# Side-chain changes in a minibinder against RNA pseudouridine synthase

The target was an RNA pseudouridine synthase from Saprospiraceae.

Target sequence: MKPIFDILYEDNHLLVVIKPTNILSQSDITGEDSMVELVNDYLRIKYNKPGKAYVGLLHRLDRPVSGIMVFAKNSKSFERMQKQIKYRTVDKYYLAISAKKAEKLEQEITHFLVKDSKLNMVKVSSEPVEGSKDCILRYKLIGEKNGKFLYLIKLITGRPHQIRAQMAFIGCPLMGDIKYGRYLPKESHNLALFSFKMAIDHPVIKERMIWEAYPESKGYWKGMEVFFPIK

Starting binder sequence: MEEETEDEKLKKIFYYMLLEFLSDAQDSSASEEGRKRVVEYLKRMVYEDPTPFTEETFLEKLKQFKEYAKENGIDLFFDVDDFRFQ

Predicted complex (target, then binder):
Amino acid sequence: MKPIFDILYEDNHLLVVIKPTNILSQSDITGEDSMVELVNDYLRIKYNKPGKAYVGLLHRLDRPVSGIMVFAKNSKSFERMQKQIKYRTVDKYYLAISAKKAEKLEQEITHFLVKDSKLNMVKVSSEPVEGSKDCILRYKLIGEKNGKFLYLIKLITGRPHQIRAQMAFIGCPLMGDIKYGRYLPKESHNLALFSFKMAIDHPVIKERMIWEAYPESKGYWKGMEVFFPIK
Amino acid sequence: MEEETEDEKLKKIFYYMLLEFLSDAQDSSASEEGRKRVVEYLKRMVYEDPTPFTEETFLEKLKQFKEYAKENGIDLFFDVDDFRFQ
């Protein structure tokens, strides 16, 4: 009866969960079950539905990224939440670790992403190029220990691979990021990127909802939890 | 004391790295059957092949997987020589 994902909040309109690392947000050519299939199974069983449950996929986390995801449980709530995303009234925050210290300790960075279809990666430039999309995040160095640098990141735009690509572009590739870091780690750890805080307006009650969660003290995170912005 | 061996660590890296690259190769010409064969081959390389993963064999196994994927219609455009152990 318990799903493989933790649940932070659930009502008739929203399901807020912790996506485990290396689970897809949406299924693809690998044929793996994604969070969409897992949430559907959870809702179908819990509410005894004869067919599929409604699963409103509002945003995606990359396969190796873990942390908070929000799902809409009906089409009306989905539509209302999409408007908040469109008008950027959703706040999304991440914790990230790099082995590199950023030149500026706190900065808003704007870059331009274009998909490199040959490499199946995003490319970053400092100036607009044909087909590029703007990408904006704010970061702050909030701790450093034993050659690890912990960043608090506020995500302003939500482009695919955005945090990974932007941090690598400024010389701070995330630990465990094989695709954008290009070095194979000697530690067997997941990508040091975690969606730890999310704030939205509830689609029906219209009150501000805030959820926080923190990565387990394992791998790259071990010893860095003293710097987490816990209330 | 429960510590991961180098083999166990490298298998996890290999497995999830290649799953991410496969996920990102959505423009492939592979048939549904070809895609299933490639994913199954990855599982066999990781879970059934008794040859341990080492830093020396990792890149060779990566080349083997990339060639098998190509034979089944999935071109993986990463360059194996771009990857280095720290």
């Amino acid at each position: 009866m318990k799903p493989i994902f933790d649940i932070l909040y659930e009502d008739n309109h929203l399901l807020v969960v912790i996506k485990p690392t290396n689970i897809l947000s949406q299924s693809d050519i690998t044929g793996e079950d994604s969070m969409v299939e897992l949430v559907n199974d959870y809702l179908r069983i819990k509410y005894n539905k004869p067919g599929k449950a409604y699963v409103g996929l509002l945003h995606r986390l990359d396969r190796p990224v873990s942390g908070i995801m929000v799902f809409a449980k009906n089409s009306k709530s989905f539509e209302r939440m999409q408007k908040q995303i469109k008008y950027r009234t959703v706040d999304k925050y991440y914790l990230a670790i790099s082995a590199k210290k950023a030149e500026k300790l706190e900065q808003e960075i704007t870059h331009f992403l274009v998909k490199d279809s040959k490499l199946n990666m995003v490319k970053v430039s400092s100036e607009p190029v044909e087909g590029s999309k703007d990408c904006i995040l704010r970061y702050k160095l909030i701790g450093e220990k034993n050659g690890k640098f912990l960043y608090l990141i506020k995500l302003i735009t939500g482009r695919p691979h955005q945090i990974r690509a932007q941090m690598a572009f400024i010389g701070c590739p995330l630990m465990g990021d094989i695709k954008y870091g290009r070095y194979l780690p000697k530690e067997s750890h997941n990508l040091a990127l975690f969606s730890f805080k999310m704030a939205i307006d509830h689609p029906v009650i219209k009150e501000r909802m805030i959820w926080e969660a923190y990565p387990e003290s394992k791998g790259y995170w071990k010893g860095m939890e003293v710097f987490f912005p816990i209330k | 004391m429960e510590e991961e061996t180098e083999d166990e660590k490298l298998k996890k890296i290999f497995y999830y790295m290649l799953l991410e690259f496969l996920s990102d190769a959505q423009d492939s010409s592979a048939s549904e059957e070809g895609r299933k064969r490639v994913v199954e081959y990855l599982k066999r390389m990781v879970y059934e092949d008794p040859t341990p993963f080492t830093e020396e064999t990792f890149l060779e196994k990566l080349k083997q997987f990339k060639e098998y994927a190509k034979e089944n219609g999935i071109d993986l455009f990463f360059d194996v020589d771009d990857f280095r152990f720290q």

All structures and effects on binding were computed, and none was tested by experiment.

## L19Y

The L19Y change, in the binder's first helix, was predicted to weaken binding greatly. Leucine had rested against target E32 and R63. Tyrosine kept these neighbors, reached target L24 and T30, and formed a hydrogen bond to target E32, as did binder Y15. Elsewhere, however, binder S23 lost its hydrogen bond to target R63, binder D82 lost its salt bridge to target R182, and binder K9 parted from target S188.

The bulky ring may have shifted the way the helix sat on the target. A larger side chain can add local contacts while disturbing the wider interface. The starting design remained the parent sequence, the one on which the next mutant was built.

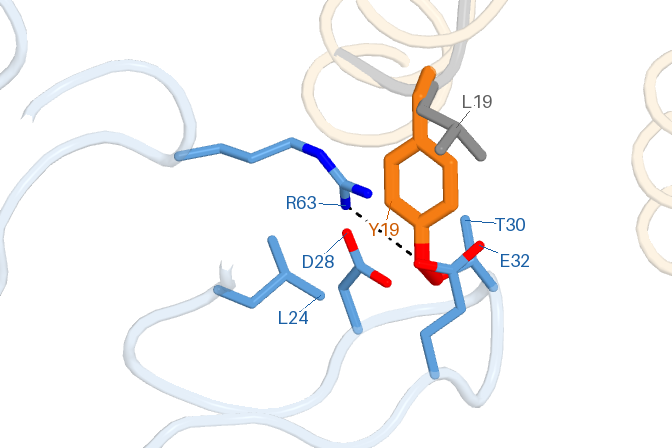
L19Y with target L24, D28, T30, E32 and R63, showing the old side chain in gray, the new one in orange and target residues in blue. Dashes in these pictures mark polar contacts in a single prediction; some don't hold up in repeat predictions, and the text doesn't count them.

## D24T

Replacing D24 with threonine, further along the same helix, gave a predicted loss in affinity. Aspartate had formed a salt bridge with target K179 and had lain against target N120, with a backbone hydrogen bond between them. Threonine made hydrogen bonds to K179 and to the backbone of N120, but as a neutral residue it could not preserve the salt bridge.

New contacts from binder E6, L10 and I13 to target S188, P185 and N190, respectively, did not compensate. The likely lesson was that a negative charge suited target K179 better than a hydroxyl group did. D24 was retained.

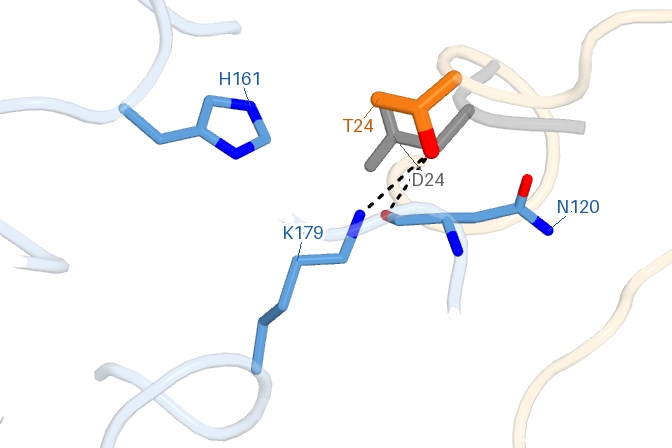
D24T shown with target N120, H161 and K179.

## F21E

The F21E mutant was predicted to bind better than the parent sequence. Phenylalanine in the first helix had leaned on target K179, and glutamate formed a salt bridge with that lysine instead. Binder K12 and I13 also gained contact with target H189, while binder K9 lost target S188 and binder F77 lost target L119.

Lysine offers both a hydrocarbon stem and a charged tip. Together with D24T, this result suggested that pairing with the charge was the more useful way to engage K179. F21E was carried forward into the parent sequence.

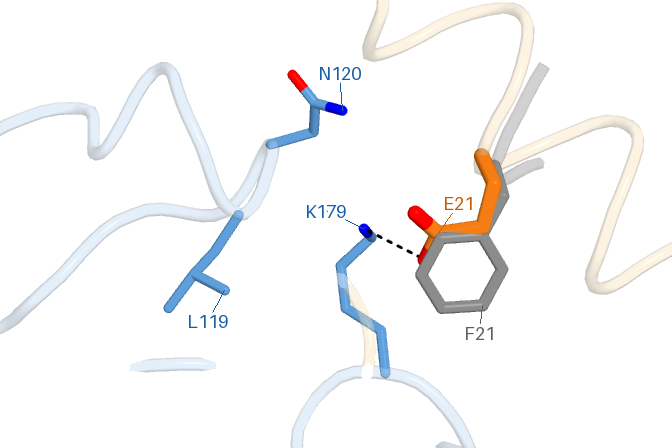
F21E shown with target L119, N120 and K179.

## Q86M

At the binder's C terminus, Q86M left predicted binding about the same. Glutamine had made a backbone hydrogen bond to target K186. Methionine lay against target Y183, and its main chain formed a hydrogen bond with that of target L184. Binder V39 meanwhile lost contact with target T30.

The exchange appeared to be roughly even, and a bond between main chains does not call for methionine in particular. The change was not kept.

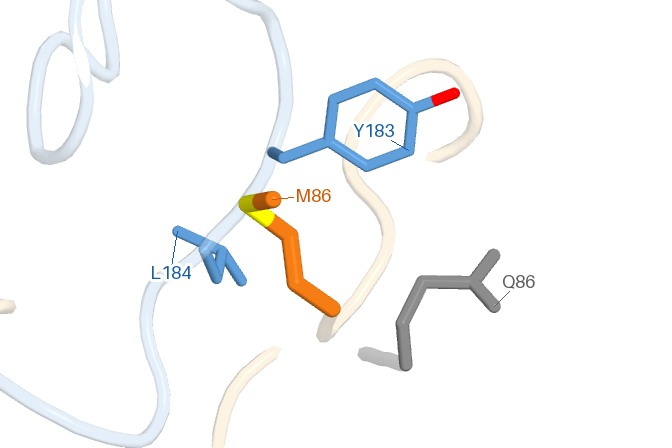
Q86M beside target Y183 and L184.

## Y16F

Y16F was expected neither to help nor to hurt. Both aromatic rings sat against target N22 from the first helix, and no other contacts changed. Because phenylalanine is tyrosine without the hydroxyl, the comparison suggested that this group contributed little. The parent sequence kept Y16.

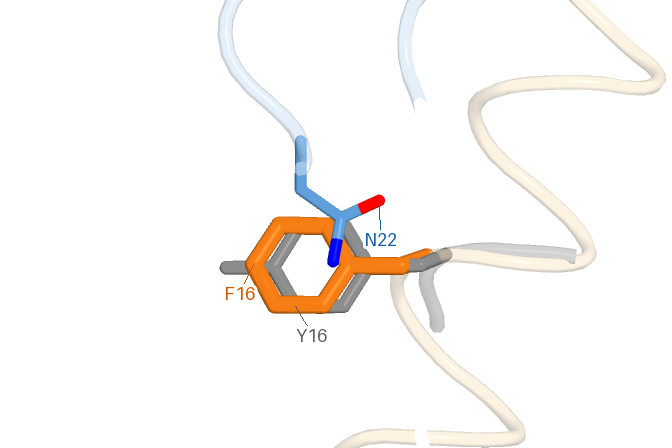
Y16F beside target N22.

## F77G

The loop change F77G was predicted to strengthen binding. In the parent sequence, phenylalanine had contacted target K118, whereas glycine only grazed target K118, L119 and N120. Nothing new formed elsewhere, so the contacts did not explain the gain.

Glycine can adopt backbone angles that are unfavorable for other residues, and it may have relaxed the loop. Alternatively, the ring may have fitted poorly beside the target. F77G joined F21E in the parent sequence.

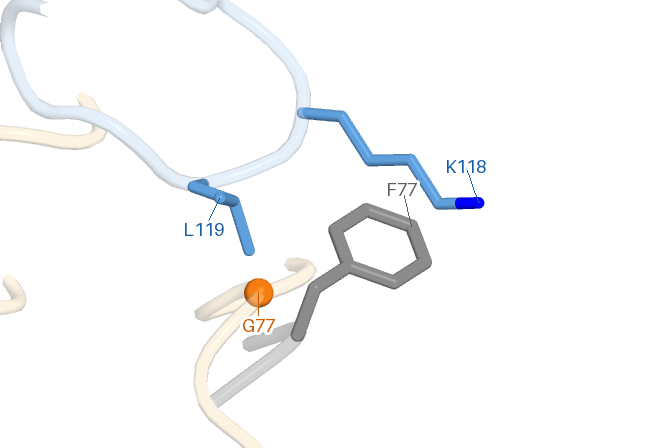
F77G shown with target K118 and L119.

## M1E

Changing the N-terminal residue with M1E had no appreciable effect on predicted affinity. Neither methionine nor glutamate made lasting contact with the target. Unlike the glutamate at binder position 21, this one had no partner across the interface, which probably accounted for the neutral result. M1 stayed.

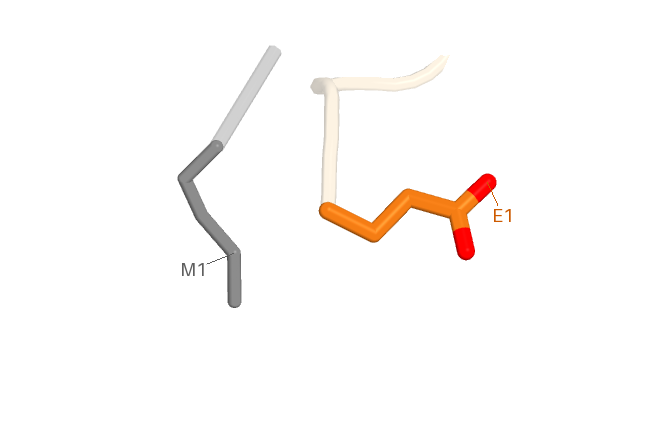
M1E, with no target residue near enough to be drawn.

## D81E

The D81E mutant was predicted to bind about as well as the parent sequence. The change preserved the negative charge and lengthened this loop side chain by a methylene group. Neither form engaged the target consistently, so the extra reach apparently had no use. D81 was retained.

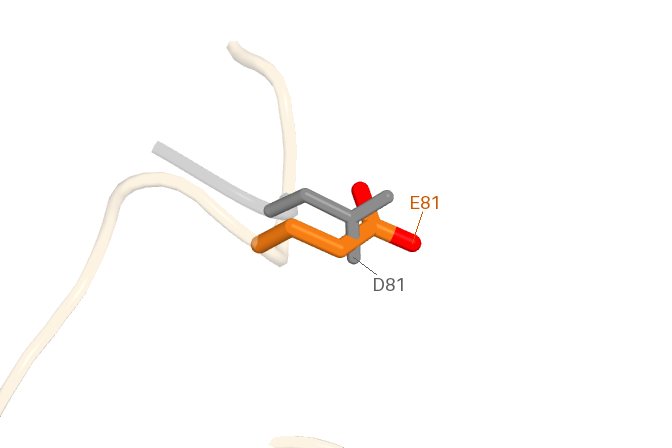
D81E, with no target residue close enough to show.

## Y16H

Histidine in place of Y16 was also expected to leave affinity essentially unchanged. Its smaller ring still met target N22, although binder E55 no longer nestled against target K186.

Tyrosine, phenylalanine and histidine differ in polarity, but each presents a flat face, which may have been all that the contact with N22 required. No residue without a ring was tried here, so a need for one was not established. Y16 again stayed.

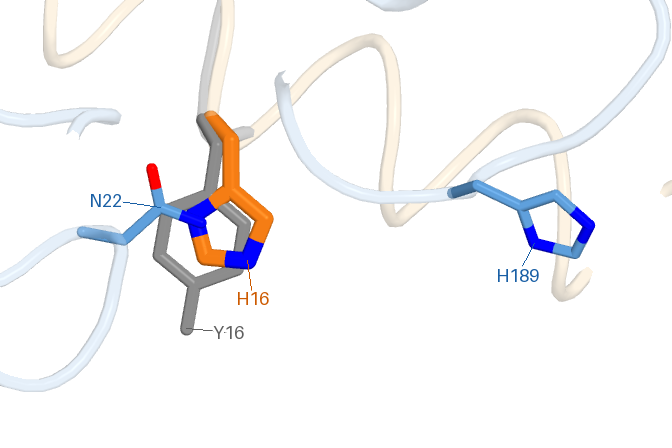
Y16H shown with target N22 and H189.

## Q26I

Q26I, in the loop after the first helix, produced neither a predicted gain nor a predicted loss. Glutamine had only brushed target D28, and isoleucine made similarly faint contact with target K115. A hydrophobic side chain generally pays off when it becomes buried, and this one seemed too peripheral for that. The change was dropped.

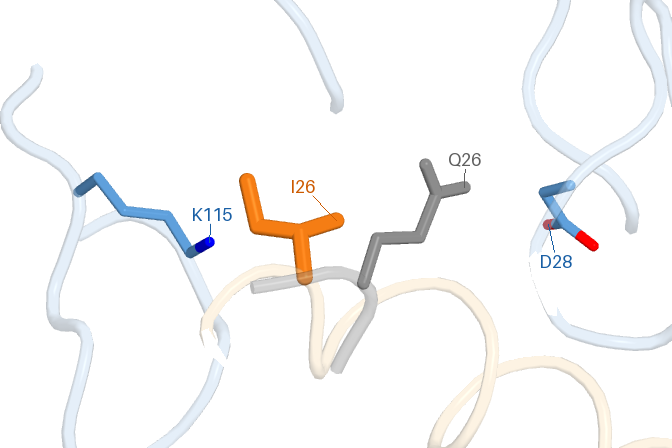
Q26I shown with target D28 and K115.

## F85L

Predicted binding held steady with F85L, in the binder's C-terminal loop. Phenylalanine had touched target L184 and K186, while leucine kept only L184. Binder E55 also lost its packing and salt bridge with target K186, and binder R84 no longer lay against target Y183.

Hydrophobic contact with L184, which either side chain could supply, may have been the main role of this position. The parent sequence kept F85.

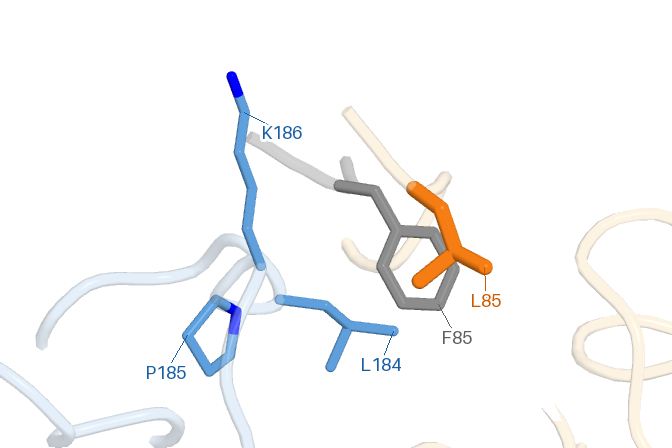
F85L beside target L184, P185 and K186.

## K9R

The K9R mutant came out about level with the parent sequence in predicted affinity. Lysine, early in the first helix, had only skimmed target K186 and E187. Arginine settled against target K186, E187 and S188 and formed a hydrogen bond to the K186 backbone. At the same time, binder E55 gave up its packing and salt bridge with that target lysine.

The gains and losses may have canceled. However, F85L had shed the same salt bridge at no evident cost, so contacts around target K186 may simply have mattered little. K9R was not adopted.

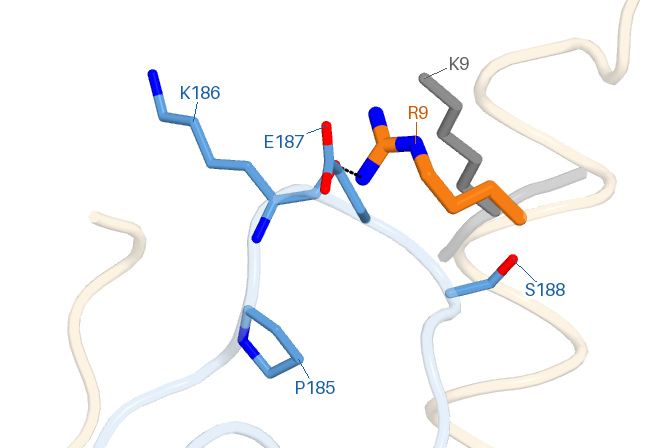
K9R shown with target P185, K186, E187 and S188.

## Q86R

Q86R was expected to make little difference to binding. In the current parent sequence, glutamine already rested on target Y183. Arginine kept that contact and added a hydrogen bond between its main chain and that of target L184, while binder E55 lost its packing against target K186.

Glutamine, methionine and arginine thus behaved much alike, suggesting that the terminal position was fairly indifferent to side-chain chemistry. Q86 remained.

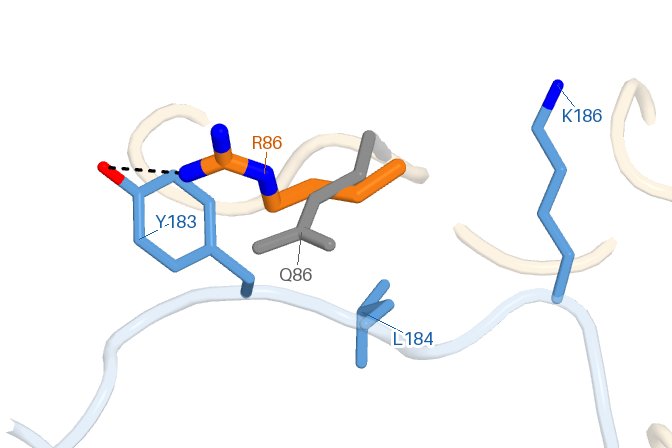
Q86R beside target Y183, L184 and K186.

## R35F

In the binder's second helix, R35F was expected to enhance affinity. Both arginine and phenylalanine lay against target I29. In the mutant, binder E32 also reached I29, and binder L19 gained a backbone hydrogen bond to target R63.

The side chain of isoleucine offers nothing to pair with a positive charge, so a nonpolar ring was plausibly the better neighbor. The added contacts hinted that both helices had also settled more favorably. R35F was carried forward.

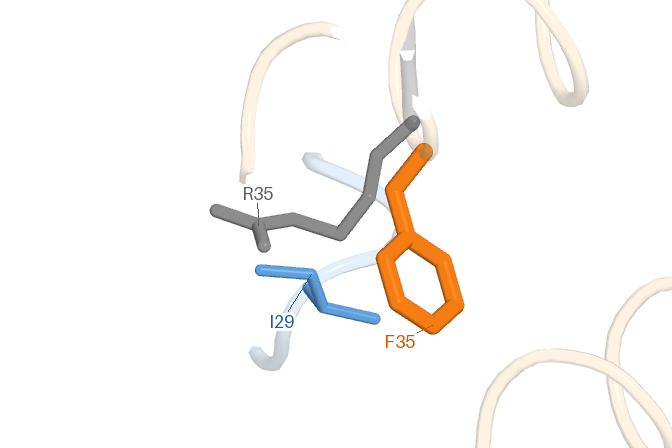
R35F beside target I29.

## F83Y

Adding a hydroxyl to a loop ring through F83Y left predicted affinity about where it was. Tyrosine, like phenylalanine, fitted against target I178, R182 and L184, and it made no new hydrogen bond to the target. Binder E32 lost its contact with target I29. The shared ring appeared to provide what this site needed, and F83 was kept.

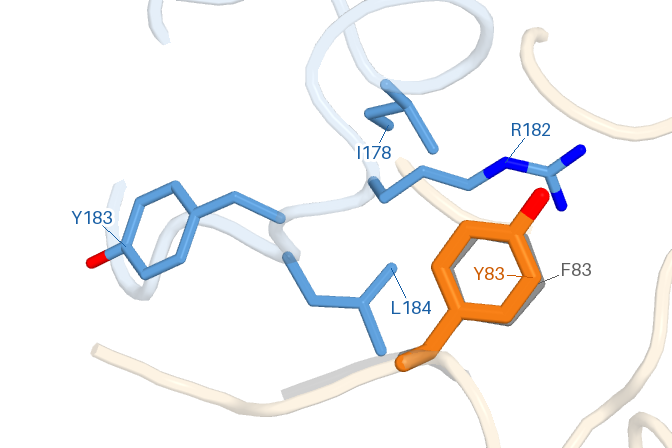
F83Y shown with target I178, R182, Y183 and L184.

## The final design: F21E/R35F/F77G

The best design combined F21E, R35F and F77G. It was predicted to bind far better than the starting binder, and its interface was modeled with confidence.

Final binder sequence: MEEETEDEKLKKIFYYMLLEELSDAQDSSASEEGFKRVVEYLKRMVYEDPTPFTEETFLEKLKQFKEYAKENGIDLGFDVDDFRFQ

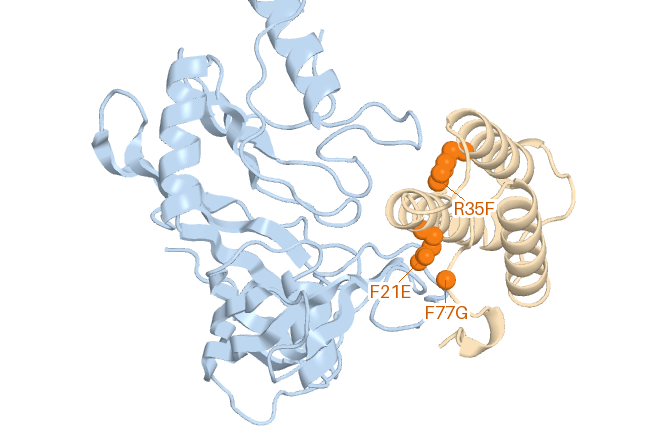
The whole final complex, with the target in pale blue, the binder in pale orange and the changes F21E/R35F/F77G as orange spheres.

## What the predictions favored against this target

The predictions favored acidic side chains along the binder's first helix. Binder E21 and D24 paired with target K179, and the mutants at both positions supported a negative charge there. Binder E20 formed a salt bridge with target R164, and binder S23 made hydrogen bonds to target D28 and R63, although neither position was varied.

Nonpolar contacts accompanied this polar region. Phenylalanine was preferred to arginine at binder position 35, against target I29, with binder L19 and V39 meeting target T30 nearby. Binder M17 and F83 covered target I178, binder F58, F83 and F85 gathered around target L184, and binder I13 met target P185. Tyrosine was tolerated at binder position 83, leucine at 85 and each ring tried at 16. At position 77, glycine was favored over phenylalanine for reasons the contacts left open.

The changes to avoid, according to the models, were a bulky tyrosine at binder position 19 and the loss of charge at 24. Those tried at positions 1, 9, 26, 81 and 86 offered no predicted benefit. Overall, matching a side chain to the chemistry of its target neighbor was a better guide to predicted affinity than adding contacts.